# Reshaping a nanobody against dynein light chain

The target is a dynein light chain from Eumetazoa: MADEEAGKEGEKKIVHVYPLVKHTDMNEEMRIEAIELSITACEKYSSNYEHAAKIIKENMDKKFGIYWHVVVGEGFGFEVSYETENILYLFFAGNLAIVLWKCS

The starting binder is a nanobody (VHH): QVQLQESGGGLVQAGGSLRLSCAASGNTDGIYIMGWYRQAPGKEREFVAGIIRSLTGYADSVKGRFTISRDNAKNTVYLQMNSLKPEDTAVYYCAAFDIATLRQYWGQGTQVTVSS

A model of the two together, with the target as the first chain:
């Protein structure tokens, strides 16, 4: 994609959609299902992040094997160990973060 | 493969309103997230509003004044801008993100000018 800041001398910046997906190594199929599940849970339980996280975790366990972990919230940092190809860090609508990962 | 076309920009007096539209066309499978950004002369492009299904989010500078909405049947996203200020003057860009490919798409932009 062409950089919309071509008029600025000496610097090229890529402006990201603020971001839905900050980081993932999931394959395409898992990524799509995990993102859709996360959005659906957060829509349904928009006033209860803990319950949204529970729903996401339970469904990921069913679909992709057990030992998923989920955090939903605003304004946090994180660092986790996880099984390769099993992390998703996404960021809704400017401020809501969702991290899910698998680790036994 | 995705084309985004903004419309609805123009000149408006401070305190006025405008409604921007962004129509998506082409291969829109996997286009799930859409949003609005803006760039004022001499400034970096900044996030304005985003929508993911029914979830919406706004930059602090526009909360309470701007509303994003989506018509899924038309693959169109709207930005209702109320109580406009001269500081809102910018080129407004529509953006879309394809979750399947992780690709980001931009429109060509529409100028909004708010005069005092």
């Amino acid at each position: 994609m062409a950089d919309e800041e071509a008029g600025k001398e000496g610097e090229k910046k890529i402006v990201h959609v603020y971001p839905l997906v900050k980081h993932t190594d999931m394959n395409e199929e898992m990524r799509i299902e995990a993102i859709e599940l996360s959005i659906t849970a957060c829509e349904k339980y928009s006033s209860n992040y803990e319950h949204a996280a529970k729903i996401i975790k339970e469904n990921m366990d069913k679909k992709f094997g057990i030992y998923w972990h989920v955090v939903v919230g605003e304004g946090f940092g994180f660092e986790v160990s996880y099984e390769t190809e099993n992390i998703l860090y996404l960021f809704f609508a400017g401020n809501l973060a969702i991290v899910l990962w698998k680790c036994s | 493969q995705v084309q985004l076309q903004e419309s609805g920009g123009g000149l408006v007096q401070a305190g006025g309103s405008l409604r921007l539209s962004c129509a998506a066309s082409g291969n829109t499978d996997g286009i799930y997230i859409m949003g609005w950004y803006r760039q004022a002369p001499g400034k970096e492009r900044e996030f304005v509003a985003g929508i993911i299904r029914s979830l919406t989010g706004y930059a602090d500078s526009v909360k309470g004044r701007f509303t994003i909405s989506r018509d899924n049947a038309k693959n169109t996203v709207y930005l209702q801008m109320n109580s406009l200020k001269p500081e809102d003057t910018a080129v407004y860009y529509c953006a879309a993100f394809d979750i399947a490919t992780l690709r980001q798409y931009w429109g060509q932009g529409t100028q909004v000018t708010v005069s005092s």

Numbering runs sequentially along each chain, not by an antibody scheme. All structures and outcomes here come from computation, with no laboratory measurement behind them.

The site combines a target helix, bearing Arg31, Ile32, Ile35, Glu36, Ile39 and Glu43, with a loop around Tyr18 and Leu20 and a strand carrying Phe92. The binder's CDR3 meets the Arg31 end of the helix, CDR2 meets the Glu43 end, and the framework lies against the loop. Each step swaps binder residues in the running best.

## Step 1: L55M, G57M, L102D

Binder Leu55 touches target Ile39, Glu43 and Phe92, Gly57 grazes target Ala93, and Leu102 rests on target Arg31. The variant scores far below the start and has no reliable placement. Crowding at 57 or a charge at 102 could be responsible.

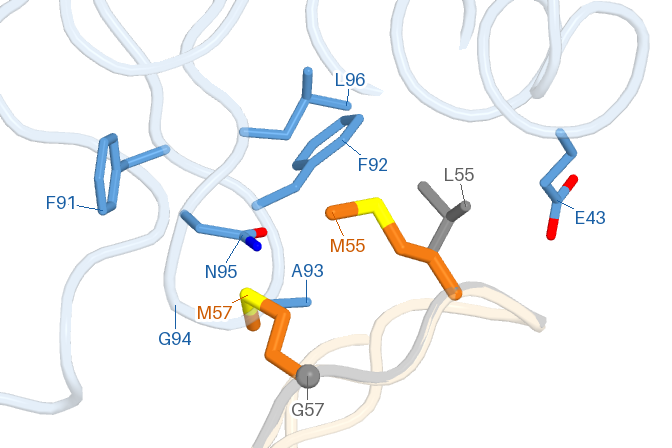
L55M and G57M laid onto the earlier pose near target Glu43, Phe92 and Ala93, with old side chains gray, new ones orange and target residues blue. In every panel, a dashed line is a polar contact in that particular model; the description keeps to bonds found in a majority of the models.

## Step 2: Y32M, T56I

Binder Tyr32 and Thr56 only brush target Glu36 and Ala93, respectively. Predicted affinity falls, and the placement is uncertain. Both swaps remove a hydroxyl, but no contacts are available to explain the result.

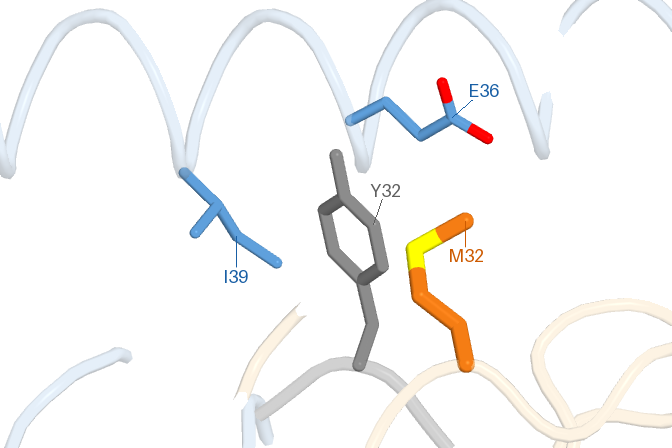
Y32M beside target Glu36 and Ile39.

## Step 3: G30Y, L55M

Binder Gly30 has no lasting contact, while Leu55 lies against target Ile39, Glu43 and Phe92. The modelled interaction gets stronger, making this the running best. The binder moves: Tyr30 reaches target Ile32, and Met55 keeps Glu43 and Phe92. The newly covered hydrophobic surface may help, though either swap could account for the gain.

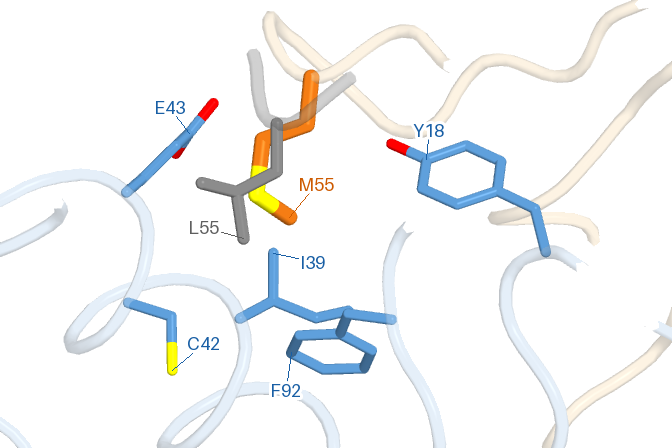
L55M among target Ile39, Cys42, Glu43 and Phe92.

## Step 4: Y32R, I33A, F97A

Binder Tyr32 now hydrogen-bonds to target Glu36, while Ile33 touches target Pro19 and Phe97 touches target Val21. Predicted affinity rises, and all three swaps carry forward.

Arg32 forms a salt bridge with target Glu36 and lies along Ile39. Both alanines meet target Leu20, and the repositioned binder also pairs its Arg53 with Glu36. Plausibly, arginine complements the acidic helix while the smaller side chains make room for the loop.

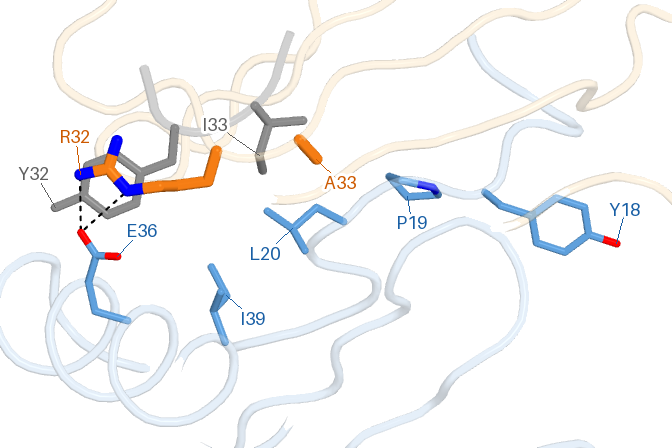
Y32R and I33A near target Pro19, Leu20, Glu36 and Ile39.

## Step 5: R32N, R103E

Binder Arg32 holds the salt bridge to target Glu36, and Arg103 has no steady partner. This variant scores below the running best. In an altered pose, Asn32 retains target Ile39 but loses Glu36, and Glu103 remains unengaged. The missing charge pair is the likeliest cause.

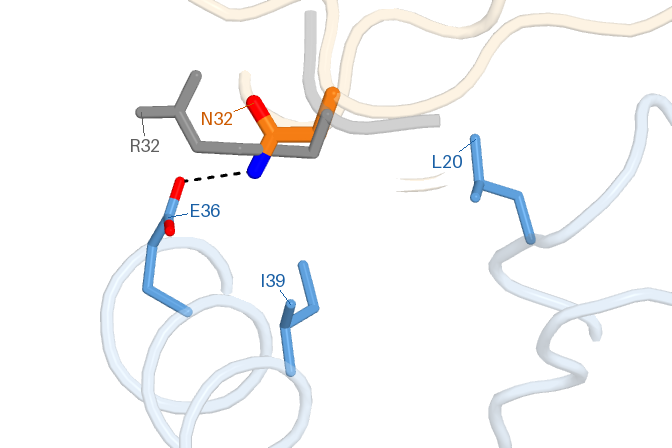
R32N near target Leu20, Glu36 and Ile39.

## Step 6: Y30N, R53L

Binder Tyr30 leans on target Ile32. Arg53 forms salt bridges with target Glu36 and Glu43, hydrogen-bonds to Thr40 and touches Ile39. The variant is expected to be a stronger binder and becomes the running best.

Asn30 has no steady contact, and Leu53 keeps only nonpolar contact with target Ile39 and Glu43. Binder Ile52 gains target Leu20, while some contacts elsewhere lapse. The contacts do not readily explain the gain, although exposed salt bridges can be worth little once the cost of shedding water is paid.

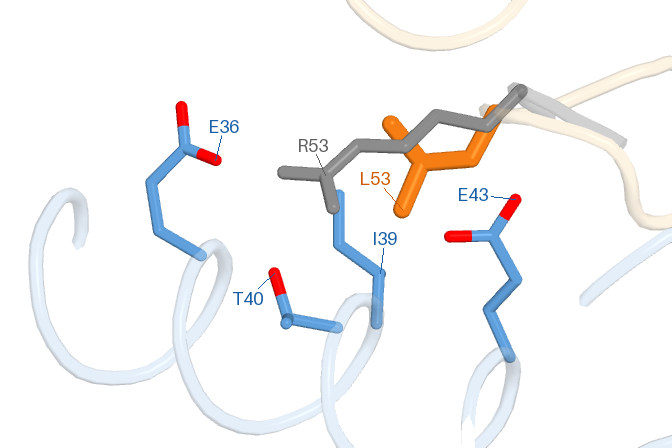
R53L beside target Glu36, Ile39, Thr40 and Glu43.

## Step 7: I52M, G57A

Binder Ile52 sits among target Leu20, Ile39 and Phe92, and Gly57 skims target Phe92 and Ala93. Predicted affinity rises, so both swaps are kept. Met52 has the same partners, and Ala57 settles against Phe92. A flexible chain and an added methyl may together fill this hydrophobic patch more snugly.

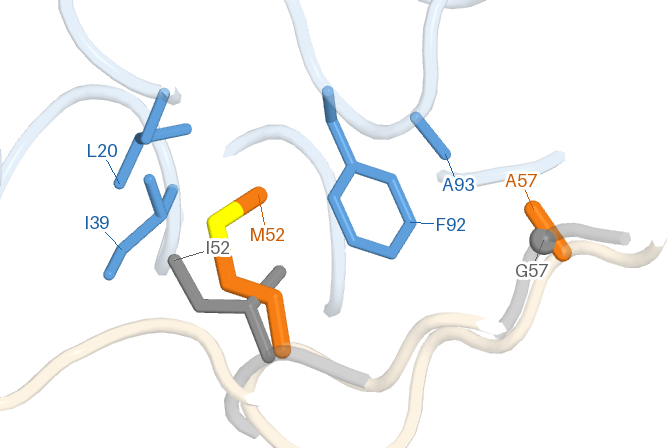
I52M and G57A against target Leu20, Ile39, Phe92 and Ala93.

## Step 8: N30Y, R32Y, L102V

Binder Asn30 grazes target Ile32, Arg32 pairs with target Glu36, and Leu102 touches target Val21 and Arg31. The modelled interaction gets much weaker. Tyr30 regains Ile32, but Tyr32 offers Glu36 a hydrogen bond in place of the salt bridge, and Val102 loses Val21. As in step 5, the lost charge is a suspect.

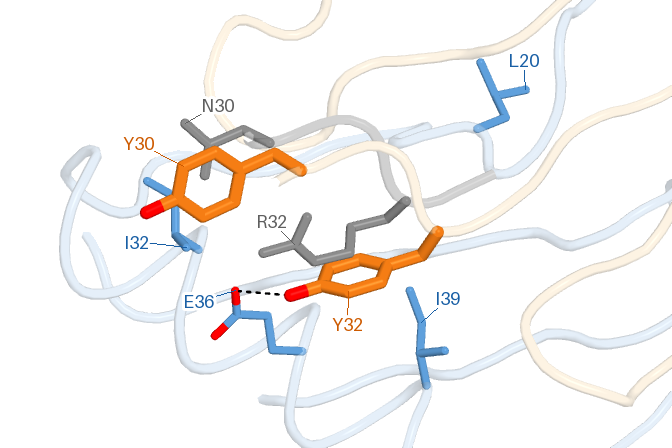
R32Y and N30Y near target Ile32, Glu36 and Ile39.

## Step 9: R32Y, M55L

Binder Arg32 pairs with target Glu36, and Met55 now touches target Ile39, Cys42 and Glu43. Predicted affinity falls sharply. Tyr32 again makes a hydrogen bond without the charge, Leu55 misses Ile39, and the binder slides so that its Ala33 and Met52 leave target Leu20. New framework contacts apparently fail to compensate.

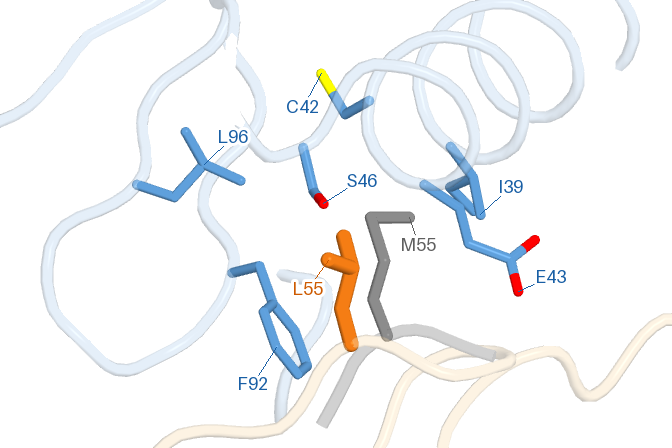
M55L near target Ile39, Cys42 and Glu43.

## Step 10: M52V, L102W

Binder Met52 spans target Leu20, Ile39 and Phe92, and Leu102 meets target Val21 and Arg31. The pair scores far below the running best, with no dependable pose. Valine may underfill its patch, or tryptophan may crowd its own.

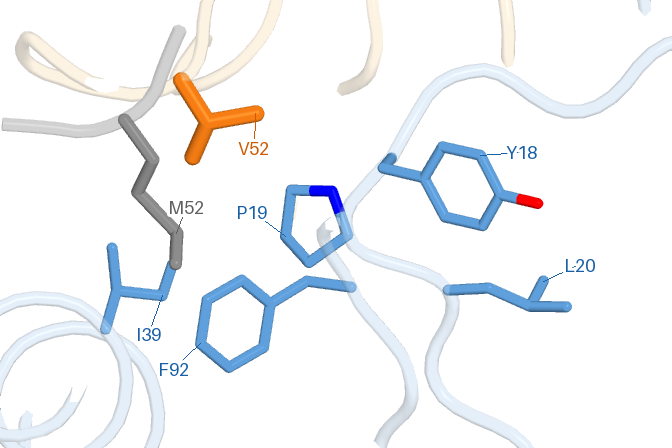
M52V near target Leu20, Ile39 and Phe92.

## Step 11: L53E, L102F

Binder Leu53 covers target Ile39 and Glu43, while Leu102 lies on target Val21 and Arg31. A much weaker binder is expected. Phe102 adds target Ala2 and Thr24, but Glu53 loses Ile39 and sits against the like-charged Glu43. Repulsion may be what displaces the binder from target Leu20.

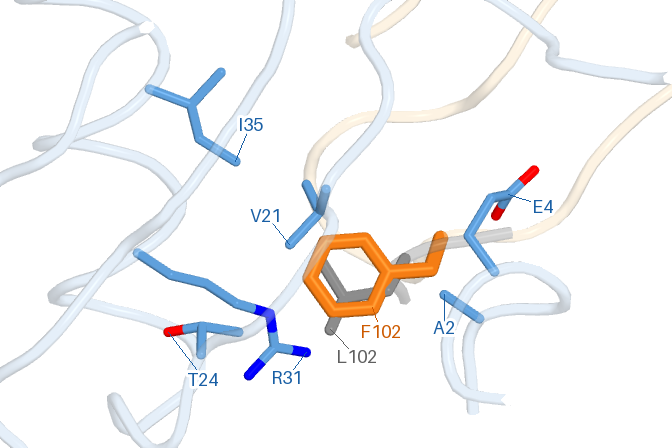
L102F among target Ala2, Val21, Thr24 and Arg31.

## Step 12: M55H, R103Y

Binder Met55 contacts target Ile39, Cys42 and Glu43, whereas Arg103 is unengaged. Predicted affinity falls steeply. His55 makes a backbone hydrogen bond to Glu43 but turns toward target Phe92 and Ala93, and the binder's hold on target Leu20 slips. Tyr103 finds no partner, so a poor fit of the histidine ring seems the likelier cause.

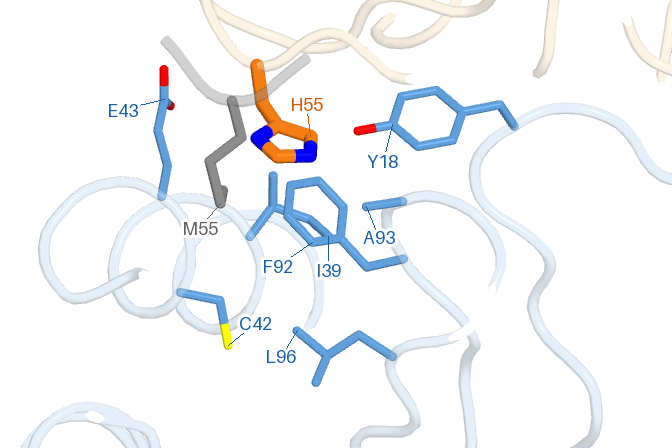
M55H near target Ile39, Glu43, Phe92 and Ala93.

## Step 13: A33G, T56W

Binder Ala33 touches target Leu20, and Thr56 brushes target Phe92. The variant scores far below the running best and docks differently. Gly33 only grazes target Tyr18, while Trp56 meets target Gly7, Lys8 and Glu11. Losing the methyl or adding the large ring may upset the original fit.

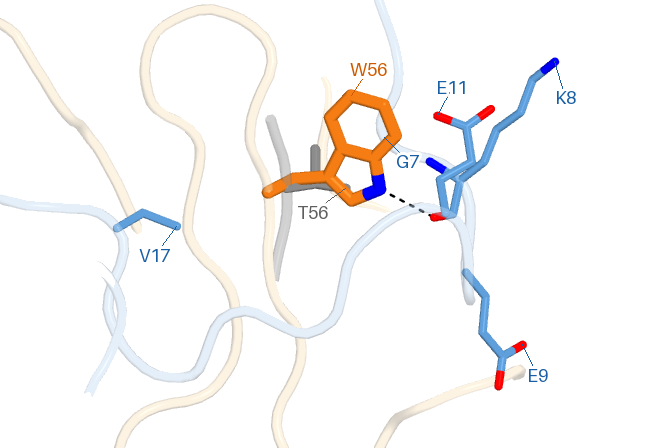
T56W near target Gly7, Lys8 and Glu11, with the old binder laid onto the new pose.

## Step 14: T56S, L102T

Binder Thr56 lightly touches target Phe92, and Leu102 contacts target Val21 and Arg31. Predicted affinity is essentially unchanged, and the running best stays. Both new residues keep those partners, and binder Ala97 takes over target Leu20 from Ala33. Threonine's acceptability suggests that the similarly sized valine was not the main problem in step 8.

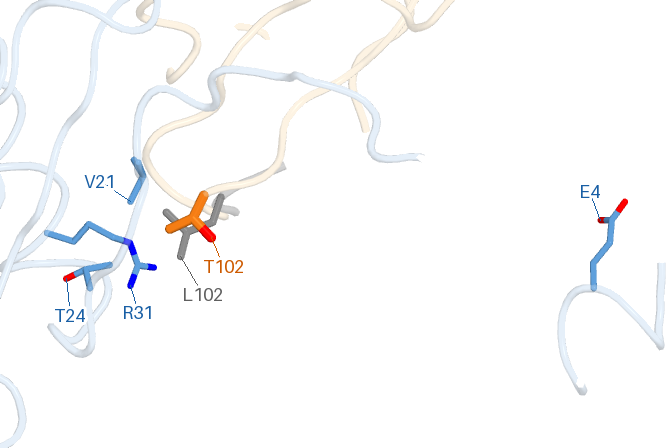
L102T beside target Val21 and Arg31.

## Step 15: R32Y, L53R, R103E

Binder Arg32 pairs with target Glu36, Leu53 covers target Ile39 and Glu43, and Arg103 has no partner. The modelled interaction gets far weaker. Tyr32 hydrogen-bonds to Glu36 and Arg53 to target Thr40, but neither forms a salt bridge, and Glu103 stays free. The binder also drifts off target Leu20. Arginine at 53 seems no substitute for arginine at 32.

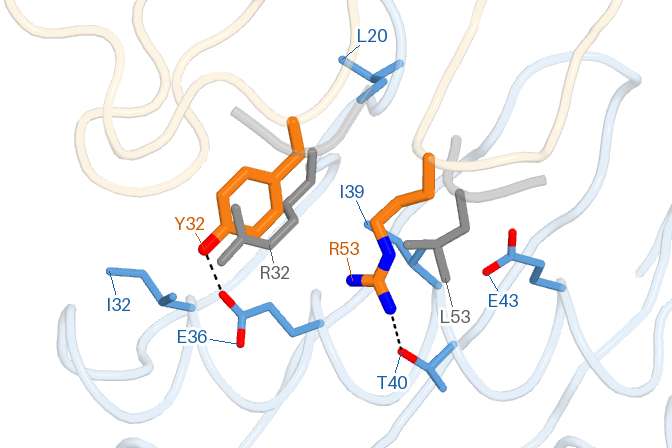
L53R and R32Y near target Glu36, Ile39, Thr40 and Glu43.

## Step 16: T101R, Q104R

Binder Thr101 has no steady contact, and Gln104 skims target Tyr18 and Pro19. Predicted affinity drops a long way. Arg101 reaches target Ile32, and Arg104 grazes target Glu5 and Gly7. The accompanying movement pulls binder Tyr37 from target Val17 and Tyr18, and Ala33 from Leu20, probably costing more than the arginines add.

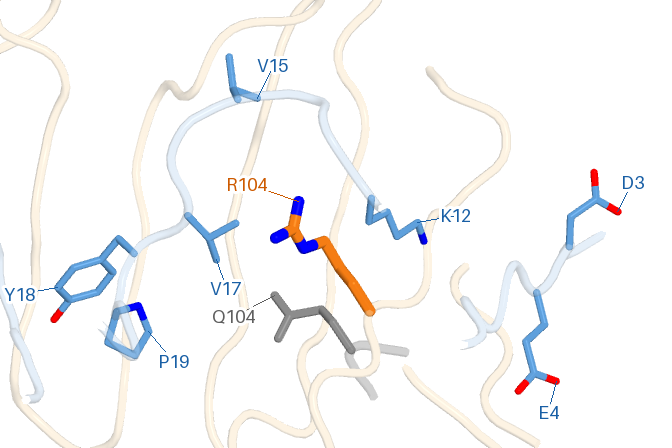
Q104R near target Val17, Tyr18 and Pro19.

## Step 17: R32D, S54T, I99N

Binder Arg32 pairs with target Glu36, and Ser54 hydrogen-bonds to target Glu43. Ile99 rests on target Ile32 and Ile35, with its backbone bonded to Arg31. This variant scores far below the running best and cannot be placed reliably. An acid facing Glu36 and a polar group facing isoleucines are both plausible liabilities.

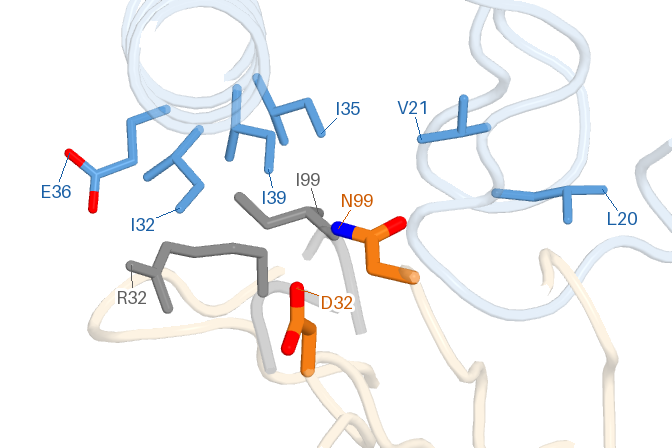
I99N and R32D near target Ile32, Ile35, Glu36 and Ile39.

## Step 18: M55W, I99Q

Binder Met55 touches target Ile39, Cys42 and Glu43, and Ile99 covers target Ile32 and Ile35. The result is expected to be a far weaker binder, again without a trustworthy pose. Tryptophan may be too bulky, and glutamine, like asparagine, may suit the hydrophobic helix face poorly.

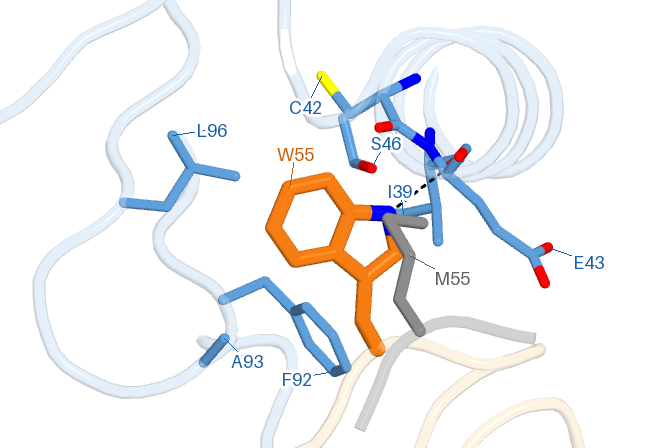
M55W near target Ile39, Cys42, Glu43 and Phe92.

## Step 19: G50D, L53P

Binder Gly50 brushes target Phe92, and Leu53 lies on target Ile39 and Glu43. Predicted affinity falls. Asp50 meets target Ala93, Pro53 loses Ile39, and the binder moves off target Leu20. Proline may distort CDR2, or the aspartate may be costly to bury.

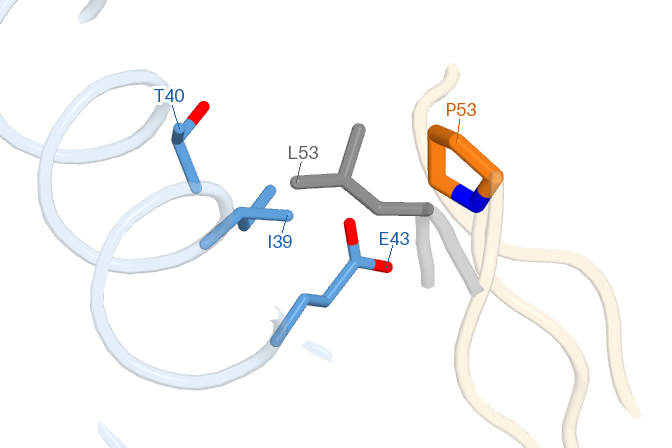
L53P beside target Ile39, Thr40 and Glu43.

## The resulting design

The overall best comes from step 7 and carries G30N, Y32R, I33A, I52M, R53L, L55M, G57A and F97A. It scores far above the start, and its interface is predicted with confidence.

Its sequence is: QVQLQESGGGLVQAGGSLRLSCAASGNTDNIRAMGWYRQAPGKEREFVAGIMLSMTAYADSVKGRFTISRDNAKNTVYLQMNSLKPEDTAVYYCAAADIATLRQYWGQGTQVTVSS

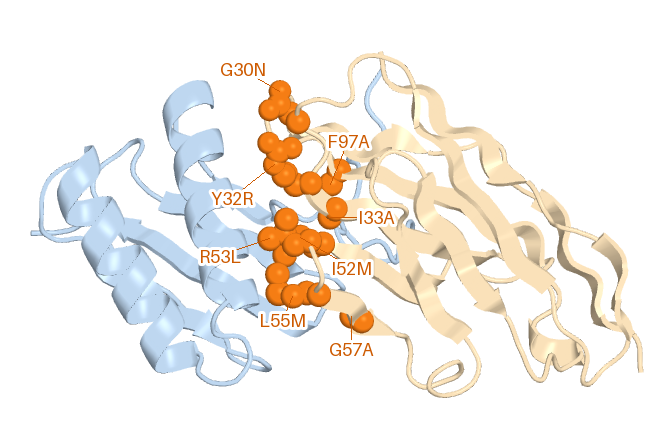
The final complex, with the target pale blue, the binder pale orange and side chains that differ from the start as orange spheres.

## What this target wants

Since swaps came in groups, these preferences are inferences. The predictions favor arginine at binder position 32, paired with target Glu36, and a small alanine at 33 against target Leu20. In CDR2 they favor nonpolar Met52, Leu53, Met55 and Ala57 over the surface formed by target Leu20, Ile39, Cys42 and Phe92, with binder Ser54 hydrogen-bonding to target Glu43.

In CDR3, they favor a small residue at 97, hydrophobic Ile99 against target Ile32 and Ile35, and leucine or threonine at 102. The backbone at binder positions 99 and 100 bonds to target Arg31, while framework Tyr37 and Phe47 hold the target loop at Tyr18.

The predictions disfavor losing the positive charge at binder position 32, placing acids opposite the helix's glutamates, polar residues at 99, and bulky rings at 55, 56 or 102. New contacts offer little when the binder has to leave target Leu20 to make them.